# Tuning an antibody against a heavy-metal-associated domain

A tyrosine sits in a short loop between a helix and a strand of our target, a heavy-metal-associated domain-containing protein from Bacteroidota. The site around it takes in all three elements, offering an antibody Fv a mix of aromatic rings, charges and backbone groups. Every structure here is a model, and every outcome is computed rather than measured.

Target: MVKVFKTDVAYTEKAKHIVHHLLQKYPYLCINFDLEDEDKIMRIEGTFFKAADIIHCLKEQGHCCVDLPIDLE

Starting Fv: VH: QVQLQQSGPRLVRPSQTLSLTCAISGDSISSSGVIWNWIRQSPSRGLEWLGYTYVYDRWINDYAVSVKSRITVNPDTSRNQFTLQLNSVTPEDTALYYCARLDSNGAFDYWGQGTLVTVSS VL: QSALTQPASVSGSPGQSITISCTGTSSDVGNFIQLSWYQQHPDKAPKVLLYYWDTRASGVSSRFSGSKSGNTASLTISGLQAEDQADYHCSSKNSRGHMVFGGGTKLTVL

This is the structural model for those sequences.
């Protein structure tokens, strides 16, 4: 299962902090960021996670996170 | 202190099933935030992750593509251990097998002692 | 070939610094946020040195440090000691969430 999110995470060290927080709850996730993208894309891969739970986790850390549907075009 | 103690046969004939056990002390196999893995090591392939078991809302497994058709990792909560079963082995499955815990930092922080398994007639 | 490439061997003298590289060879291994380094002495299981590419595990000497740039992560060992002679492995997750290891690097101290 793959989900892509728009975030406001601005730096690599912030991304590291977010990954650390998420892994405390969901240690099996593979979490990647594209911080060069204007939308500060977070890509999460794994089994048995809900987008709403990810969004809630980022909100607890003071970050915006929006489920971003992948456009084929 | 967490300790992982491995057991199982050291010689397996080709086409048979390799079975290994990893007994856990100082932690629970049902602990949240950790994942229980099998890893093997050989001179030709180095360290190779094989698969894991983990409980979230149910038991969850995943396996390396190279062995997915032949491997099963089973938790045993009553004995606080987990097993590796690798079916239809060949001499290329000869390796040093480890169990390991993946912690919530994404690191393998505890390893079993290793079991050298030889697949030969 | 491994998705993570390490040099087969490196060497250094006591007191010197050495660096071991770990390079991703495909997009399948992504970035290195979840990259770890392990030390393995002969006949022993690997022991974690670093996680999150540069964070030291508990009890690990500050002589071990990590960095990353582009598709390459690096382990630096300063003030080399005889007991640093070992194999060193990097590990990361691929795009399927599976753990992958580099081929390993044998460090010789002399």
């Amino acid at each position: 299962m793959v989900k892509v999110f728009k975030t406001d995470v601005a730096y690599t060290e912030k991304a590291k902090h977010i990954v650390h927080h998420l892994l405390q709850k969901y240690p099996y996730l593979c979490i990647n960021f594209d911080l060069e993208d204007e939308d500060k894309i977070m890509r999460i891969e794994g089994t048995f996670f809900k987008a709403a739970d990810i969004i809630h986790c980022l909100k607890e850390q003071g970050h915006c996170c929006v489920d971003l549907p992948i456009d084929l075009e | 202190q967490v300790q992982l103690q491995q057991s199982g046969p050291r010689l397996v004939r080709p086409s048979q099933t390799l079975s290994l056990t990893c007994a856990i002390s100082g932690d629970s196999i049902s602990s949240s935030g950790v994942i229980w893995n099998w890893i093997r090591q050989s001179p030709s392939r180095g360290l190779e992750w094989l698969g894991y078991t983990y409980v979230y809302d149910r038991w969850i497994n995943d396996y390396a593509v190279s062995v997915k058709s032949r491997i099963t990792v089973n938790p045993d909560t009553s004995r606080n251990q987990f097993t590796l079963q690798l079916n239809s082995v060949t001499p290329e499955d000869t390796a040093l097998y480890y169990c390991a815990r993946l912690d919530s930092n994404g690191a393998f922080d505890y390893w079993g002692q290793g079991t050298l398994v030889t697949v030969s007639s | 070939q491994s998705a993570l490439t390490q040099p087969a061997s490196v060497s250094g003298s006591p007191g010197q610094s050495i660096t071991i590289s770990c390079t991703g060879t495909s997009s399948d291994v992504g970035n290195f946020i979840q990259l770890s380094w392990y030390q393995q002495h002969p006949d022993k299981a690997p022991k974690v040195l670093l996680y999150y590419w540069d964070t030291r595990a508990s009890g690990v000497s500050s002589r071990f440090s990590g960095s990353k740039s582009g598709n390459t992560a690096s382990l630096t060992i300063s003030g080399l000691q005889a007991e640093d002679q070992a194999d060193y492995h990097c590990s990361s997750k691929n795009s399927r969430g599976h753990m992958v290891f580099g081929g390993g690097t044998k460090l010789t101290v002399l």

Binder residues carry H: for the heavy chain or L: for the light chain, and target residues have no prefix. Numbering is sequential along each chain, not by an antibody scheme. Each candidate is made from, and compared with, the parent, meaning the best design so far.

At the start, the heavy chain covers P27 and that tyrosine, Y28, and reaches F48, H20 and Q24. The light chain gathers around K16 on the helix and hydrogen-bonds to the backbone at P27, L29 and I31.

1. L:K93V leaves predicted binding essentially unchanged. In CDR-L3, the lysine hydrogen-bonds to the backbone of P27 and L29 and rests against C30. Valine keeps only the C30 contact, while H:R58 lets go of F48 and L:Y52 of L23. The lysine's bonds may do little more than repay the cost of taking its charge out of water. The parent stays.

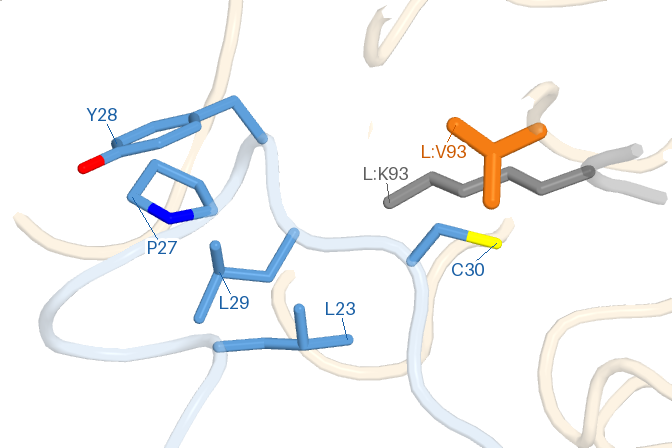
L:K93V, with the old side chain in gray, the new one in orange, and target residues including P27, L29 and C30 in blue. The close-ups each come from a single predicted structure, whose polar contacts are dashed; the text follows the consensus of the predictions, so the two can differ.

2. With H:Y56Q, predicted affinity stays about the same. This CDR-H2 position trades packing against Y26 for a hydrogen bond to the K25 backbone and contact with Y28, and L:Y52 again loses L23. The exchange looks roughly even, and the mutation is not kept.

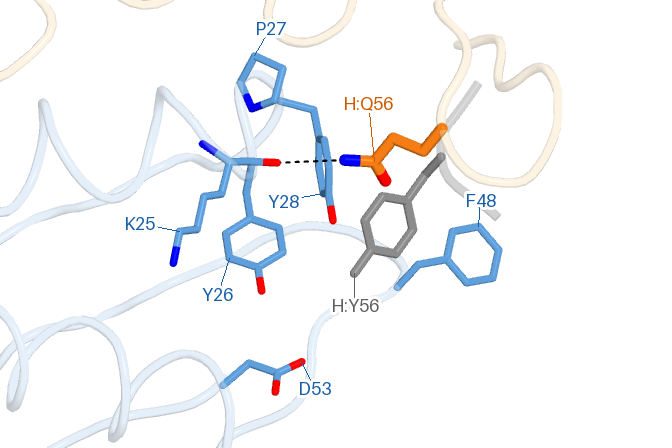
H:Y56Q beside target residues K25, Y26 and Y28.

3. H:I35W sharply reduces predicted binding. The CDR-H1 isoleucine lies against P27 and Y28, whereas the tryptophan variant cannot be placed reliably. Its large ring system probably needs more room than this loop allows. Isoleucine remains.

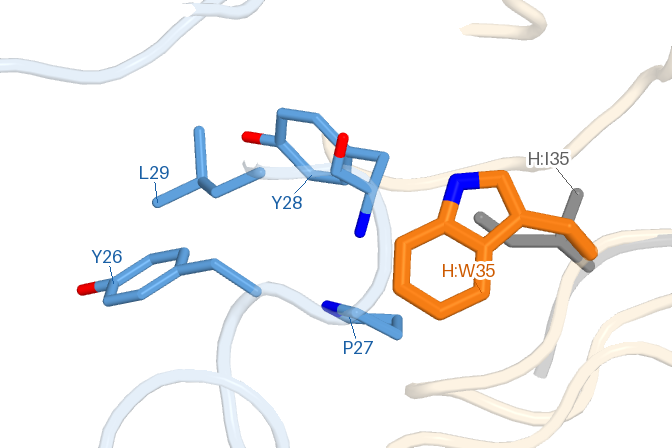
H:I35W laid onto the parent's pose, near target residues P27 and Y28.

4. Predicted affinity decreases with L:W53E. The CDR-L2 tryptophan covers T12 and K16, and the glutamate version has no dependable pose. An acid might seem a natural partner for K16, but it gives up a broad packing surface and adds negative charge near E13 and L:D54. Either could account for the loss, and the parent stands.

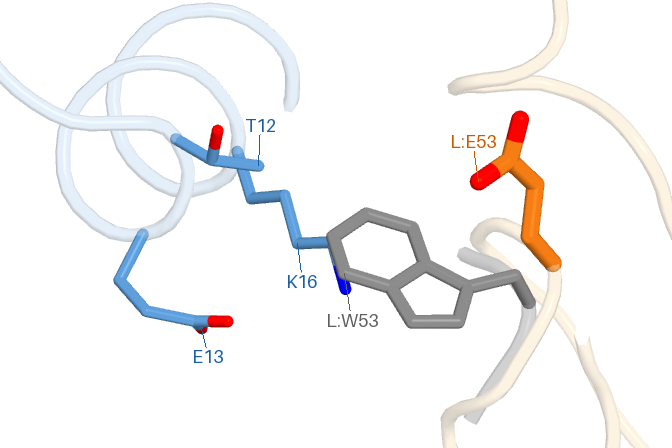
L:W53E with target residues T12, E13 and K16.

5. L:G30R improves predicted binding and becomes the new parent. The CDR-L1 glycine has no lasting contact, and the arginine ends up near R43, a like charge. Meanwhile, H:S104 loses its hydrogen bond to Q24 and L:Y52 its contact with L23. These contacts do not explain the gain.

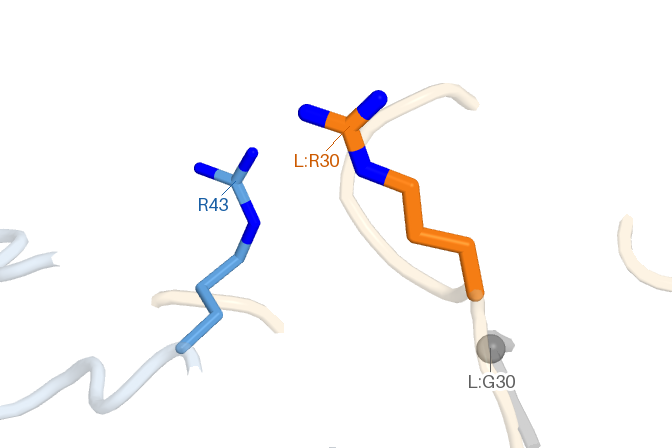
L:G30R and target residue R43.

6. For L:Q34Y/L:Y52L, predicted affinity decreases steeply. In the parent, the CDR-L1 glutamine nestles against V19 and L23 and hydrogen-bonds to the backbone of L29 and I31, while the CDR-L2 tyrosine leans on K16. The candidate's pose is uncertain. A bulky ring is unlikely to reproduce the amide's bonds, but neither mutation can be singled out, and both are dropped.

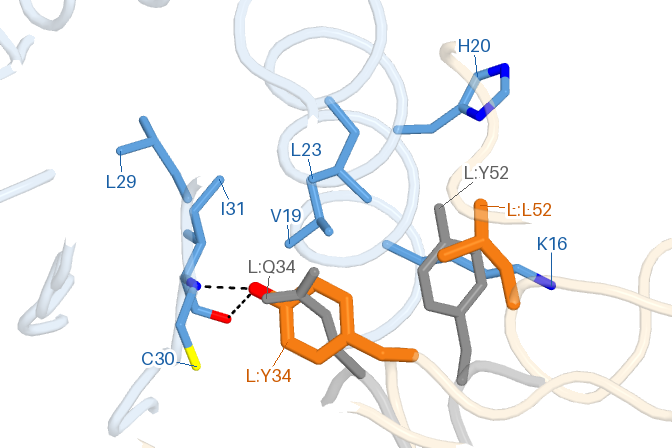
L:Q34Y/L:Y52L among target residues K16, V19, L23, L29 and I31.

7. Predicted binding is reduced by L:Q34S. Serine is polar too, but it keeps none of the glutamine's packing or backbone bonds, presumably because it is too short. The position seems to call for both the reach and the amide of glutamine, which stays.

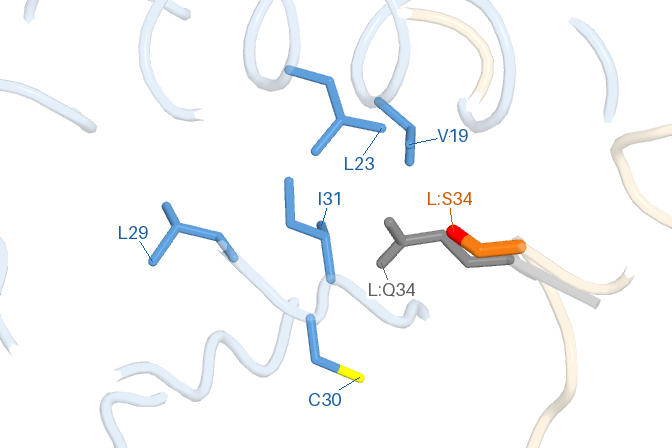
L:Q34S facing target residues V19, L23, L29 and I31.

8. L:D54G/L:S95R brings a large decrease in predicted affinity. The CDR-L2 aspartate forms a salt bridge with K16, despite lying near E13, and the CDR-L3 serine only grazes E45 and G46. No trustworthy pose emerges for the pair. Glycine cannot make the salt bridge, though this candidate alone cannot separate that loss from the arginine's effect. Neither is kept.

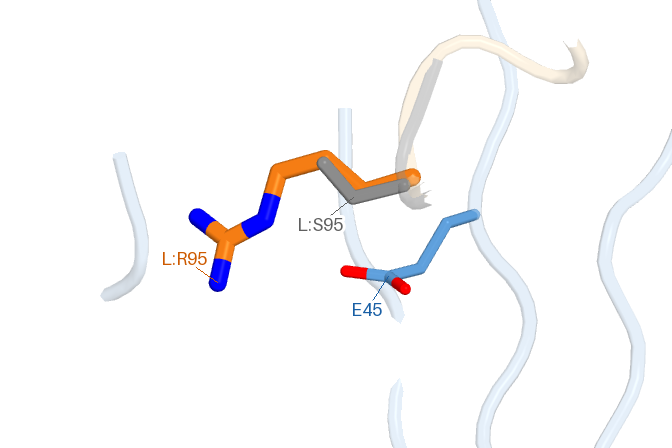
The L:S95R mutation of this pair, with target residue E45.

9. With L:S95R alone, predicted binding is about unchanged, so the parent stays. Arginine packs against E45 and forms a salt bridge with it, perhaps offset by the nearby positive charge of R43. H:Y56 also picks up K25. Since the arginine is tolerated, the previous loss most likely comes from L:D54G, alone or through the combination.

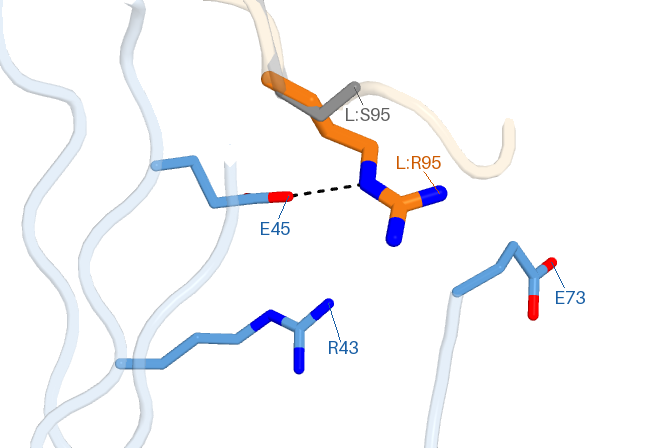
L:S95R with target residues R43, E45 and E73.

10. L:Y52W decreases predicted affinity. Tryptophan keeps the tyrosine's K16 contact and adds H20, while the like-charge pairings of L:R30 with R43 and L:D54 with E13 disappear. All of that looks favorable, so the contacts leave the result unexplained. Tyrosine is retained.

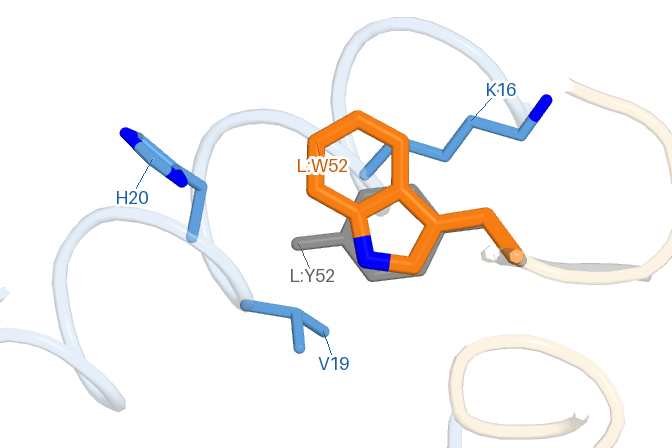
L:Y52W alongside target residues K16, V19 and H20.

11. H:Y56H/L:K93L leaves predicted binding roughly where it was. The tyrosine only brushes K25 in this parent, whereas histidine meets Y28 and F48. Leucine, like valine earlier, holds C30 but gives up the lysine's backbone bonds. Elsewhere, hydrogen bonds form from the H:G33 backbone to Y28 and from L:N31 to the I31 backbone, and L:Y52 regains L23, but H:I35 loses P27 and H:S104 loses Q24. The changes appear to cancel, and neither mutation is adopted.

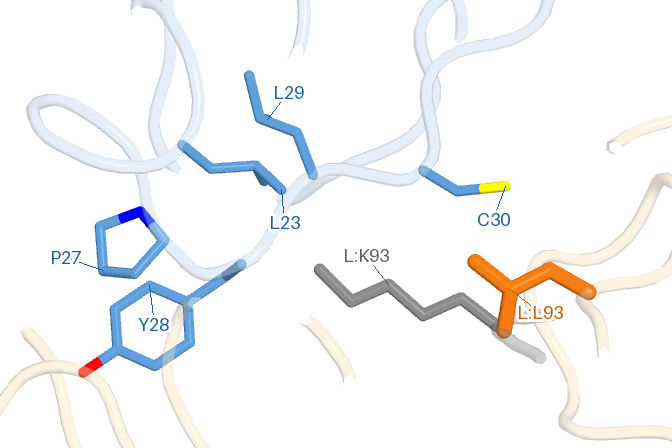
The L:K93L mutation, near target residues P27, L29 and C30.

12. Predicted affinity increases with L:I33L/L:G97E. In CDR-L1, leucine keeps the isoleucine's contacts with K16 and V19 and exchanges A15 for F33. In CDR-L3, a glycine that skims Y28 and C30 becomes a glutamate that lies against Y28 and G46 and hydrogen-bonds to both the backbone and side chain of T47. Better hydrophobic fit, the new polar bonds or both could be responsible. The pair carries forward.

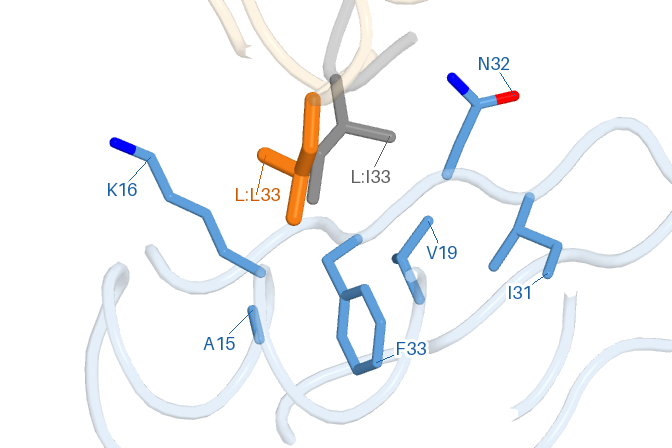
The L:I33L mutation, with target residues A15, K16, V19 and F33.

13. L:R30E/L:L33V reduces predicted binding. The arginine has only a glancing contact with D34, and glutamate finds no steady partner. The shorter valine holds V19 but no longer reaches K16 or F33. Lost packing is a plausible cause, though the charge reversal may contribute too. The parent is retained.

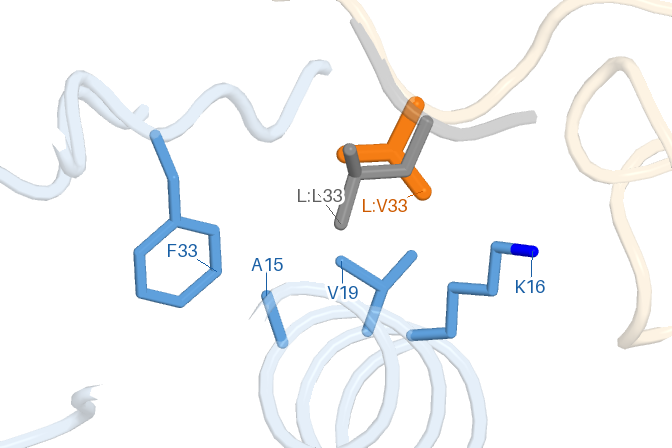
The L:L33V mutation, with target residues K16, V19 and F33.

14. Predicted binding is improved by H:I35L, which joins the parent. Leucine touches P27 and Y28 just as isoleucine does, so the contacts offer no clear reason. Given the tryptophan result, this may be a snug spot where moving a branch helps and adding bulk hurts.

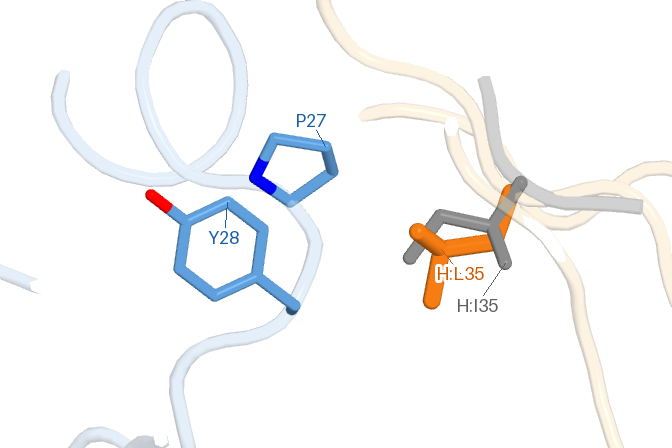
H:I35L against target residues P27 and Y28.

15. With L:N31P/L:Y52N, predicted binding is greatly reduced. The CDR-L1 asparagine rests on N32, which proline hardly reaches, while the new asparagine at L:52 still meets K16. L:R30 and L:L33 gain N32, and L:R30 again approaches R43. L:L33 loses K16, H:R58 loses F48 and H:I60 loses Y28. Proline may reshape the loop, or the missing ring may loosen the fit against the helix. Their effects cannot be separated, and both mutations are discarded.

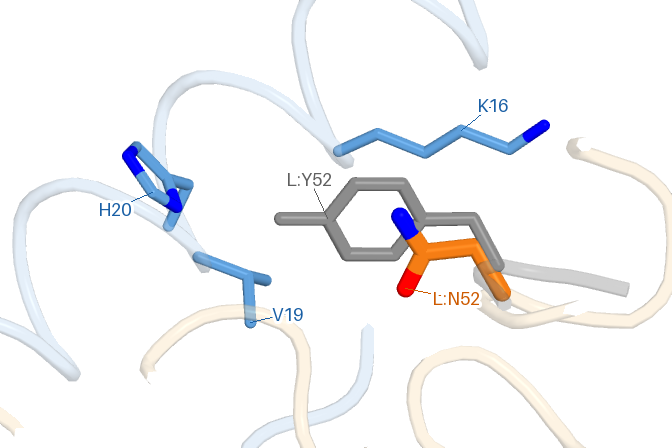
The L:Y52N mutation, beside target residues K16, V19 and H20.

The best design is candidate 14, which carries H:I35L/L:G30R/L:I33L/L:G97E. Its predicted binding is greatly improved over the start, and its interface is modelled with confidence.

Final Fv: VH: QVQLQQSGPRLVRPSQTLSLTCAISGDSISSSGVLWNWIRQSPSRGLEWLGYTYVYDRWINDYAVSVKSRITVNPDTSRNQFTLQLNSVTPEDTALYYCARLDSNGAFDYWGQGTLVTVSS VL: QSALTQPASVSGSPGQSITISCTGTSSDVRNFLQLSWYQQHPDKAPKVLLYYWDTRASGVSSRFSGSKSGNTASLTISGLQAEDQADYHCSSKNSREHMVFGGGTKLTVL

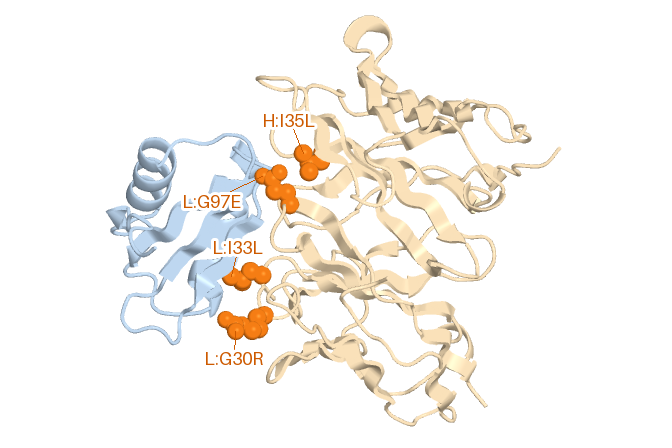
The final complex, with the target in pale blue, the binder in pale orange and the side chains that differ from the start as orange spheres.

So what does this target want? At the P27 and Y28 loop, the predictions favor a medium-sized aliphatic residue at H:35, leucine best among those tried, with H:Y54 and H:I60 packing alongside. Around K16, they favor the rings of L:Y52 and L:W53 and the acid of L:D54, joined by a hydrogen bond from L:T55. Glutamine at L:34 reaches the strand backbone at I31, while H:S104 and H:N105 hydrogen-bond to H20.

The predictions also favor leucine at L:33, spanning K16, V19 and F33, together with glutamate at L:97, reaching T47, though these are supported only as a pair. Arginine at L:30 helps for no evident structural reason. H:56, L:93 and L:95 tolerate the substitutions tried, without a clear gain.

The computed results argue against a bulky ring at H:35 or tryptophan at L:52, against shortening L:Q34, against an acid at L:53, and probably against removing the salt bridge to K16.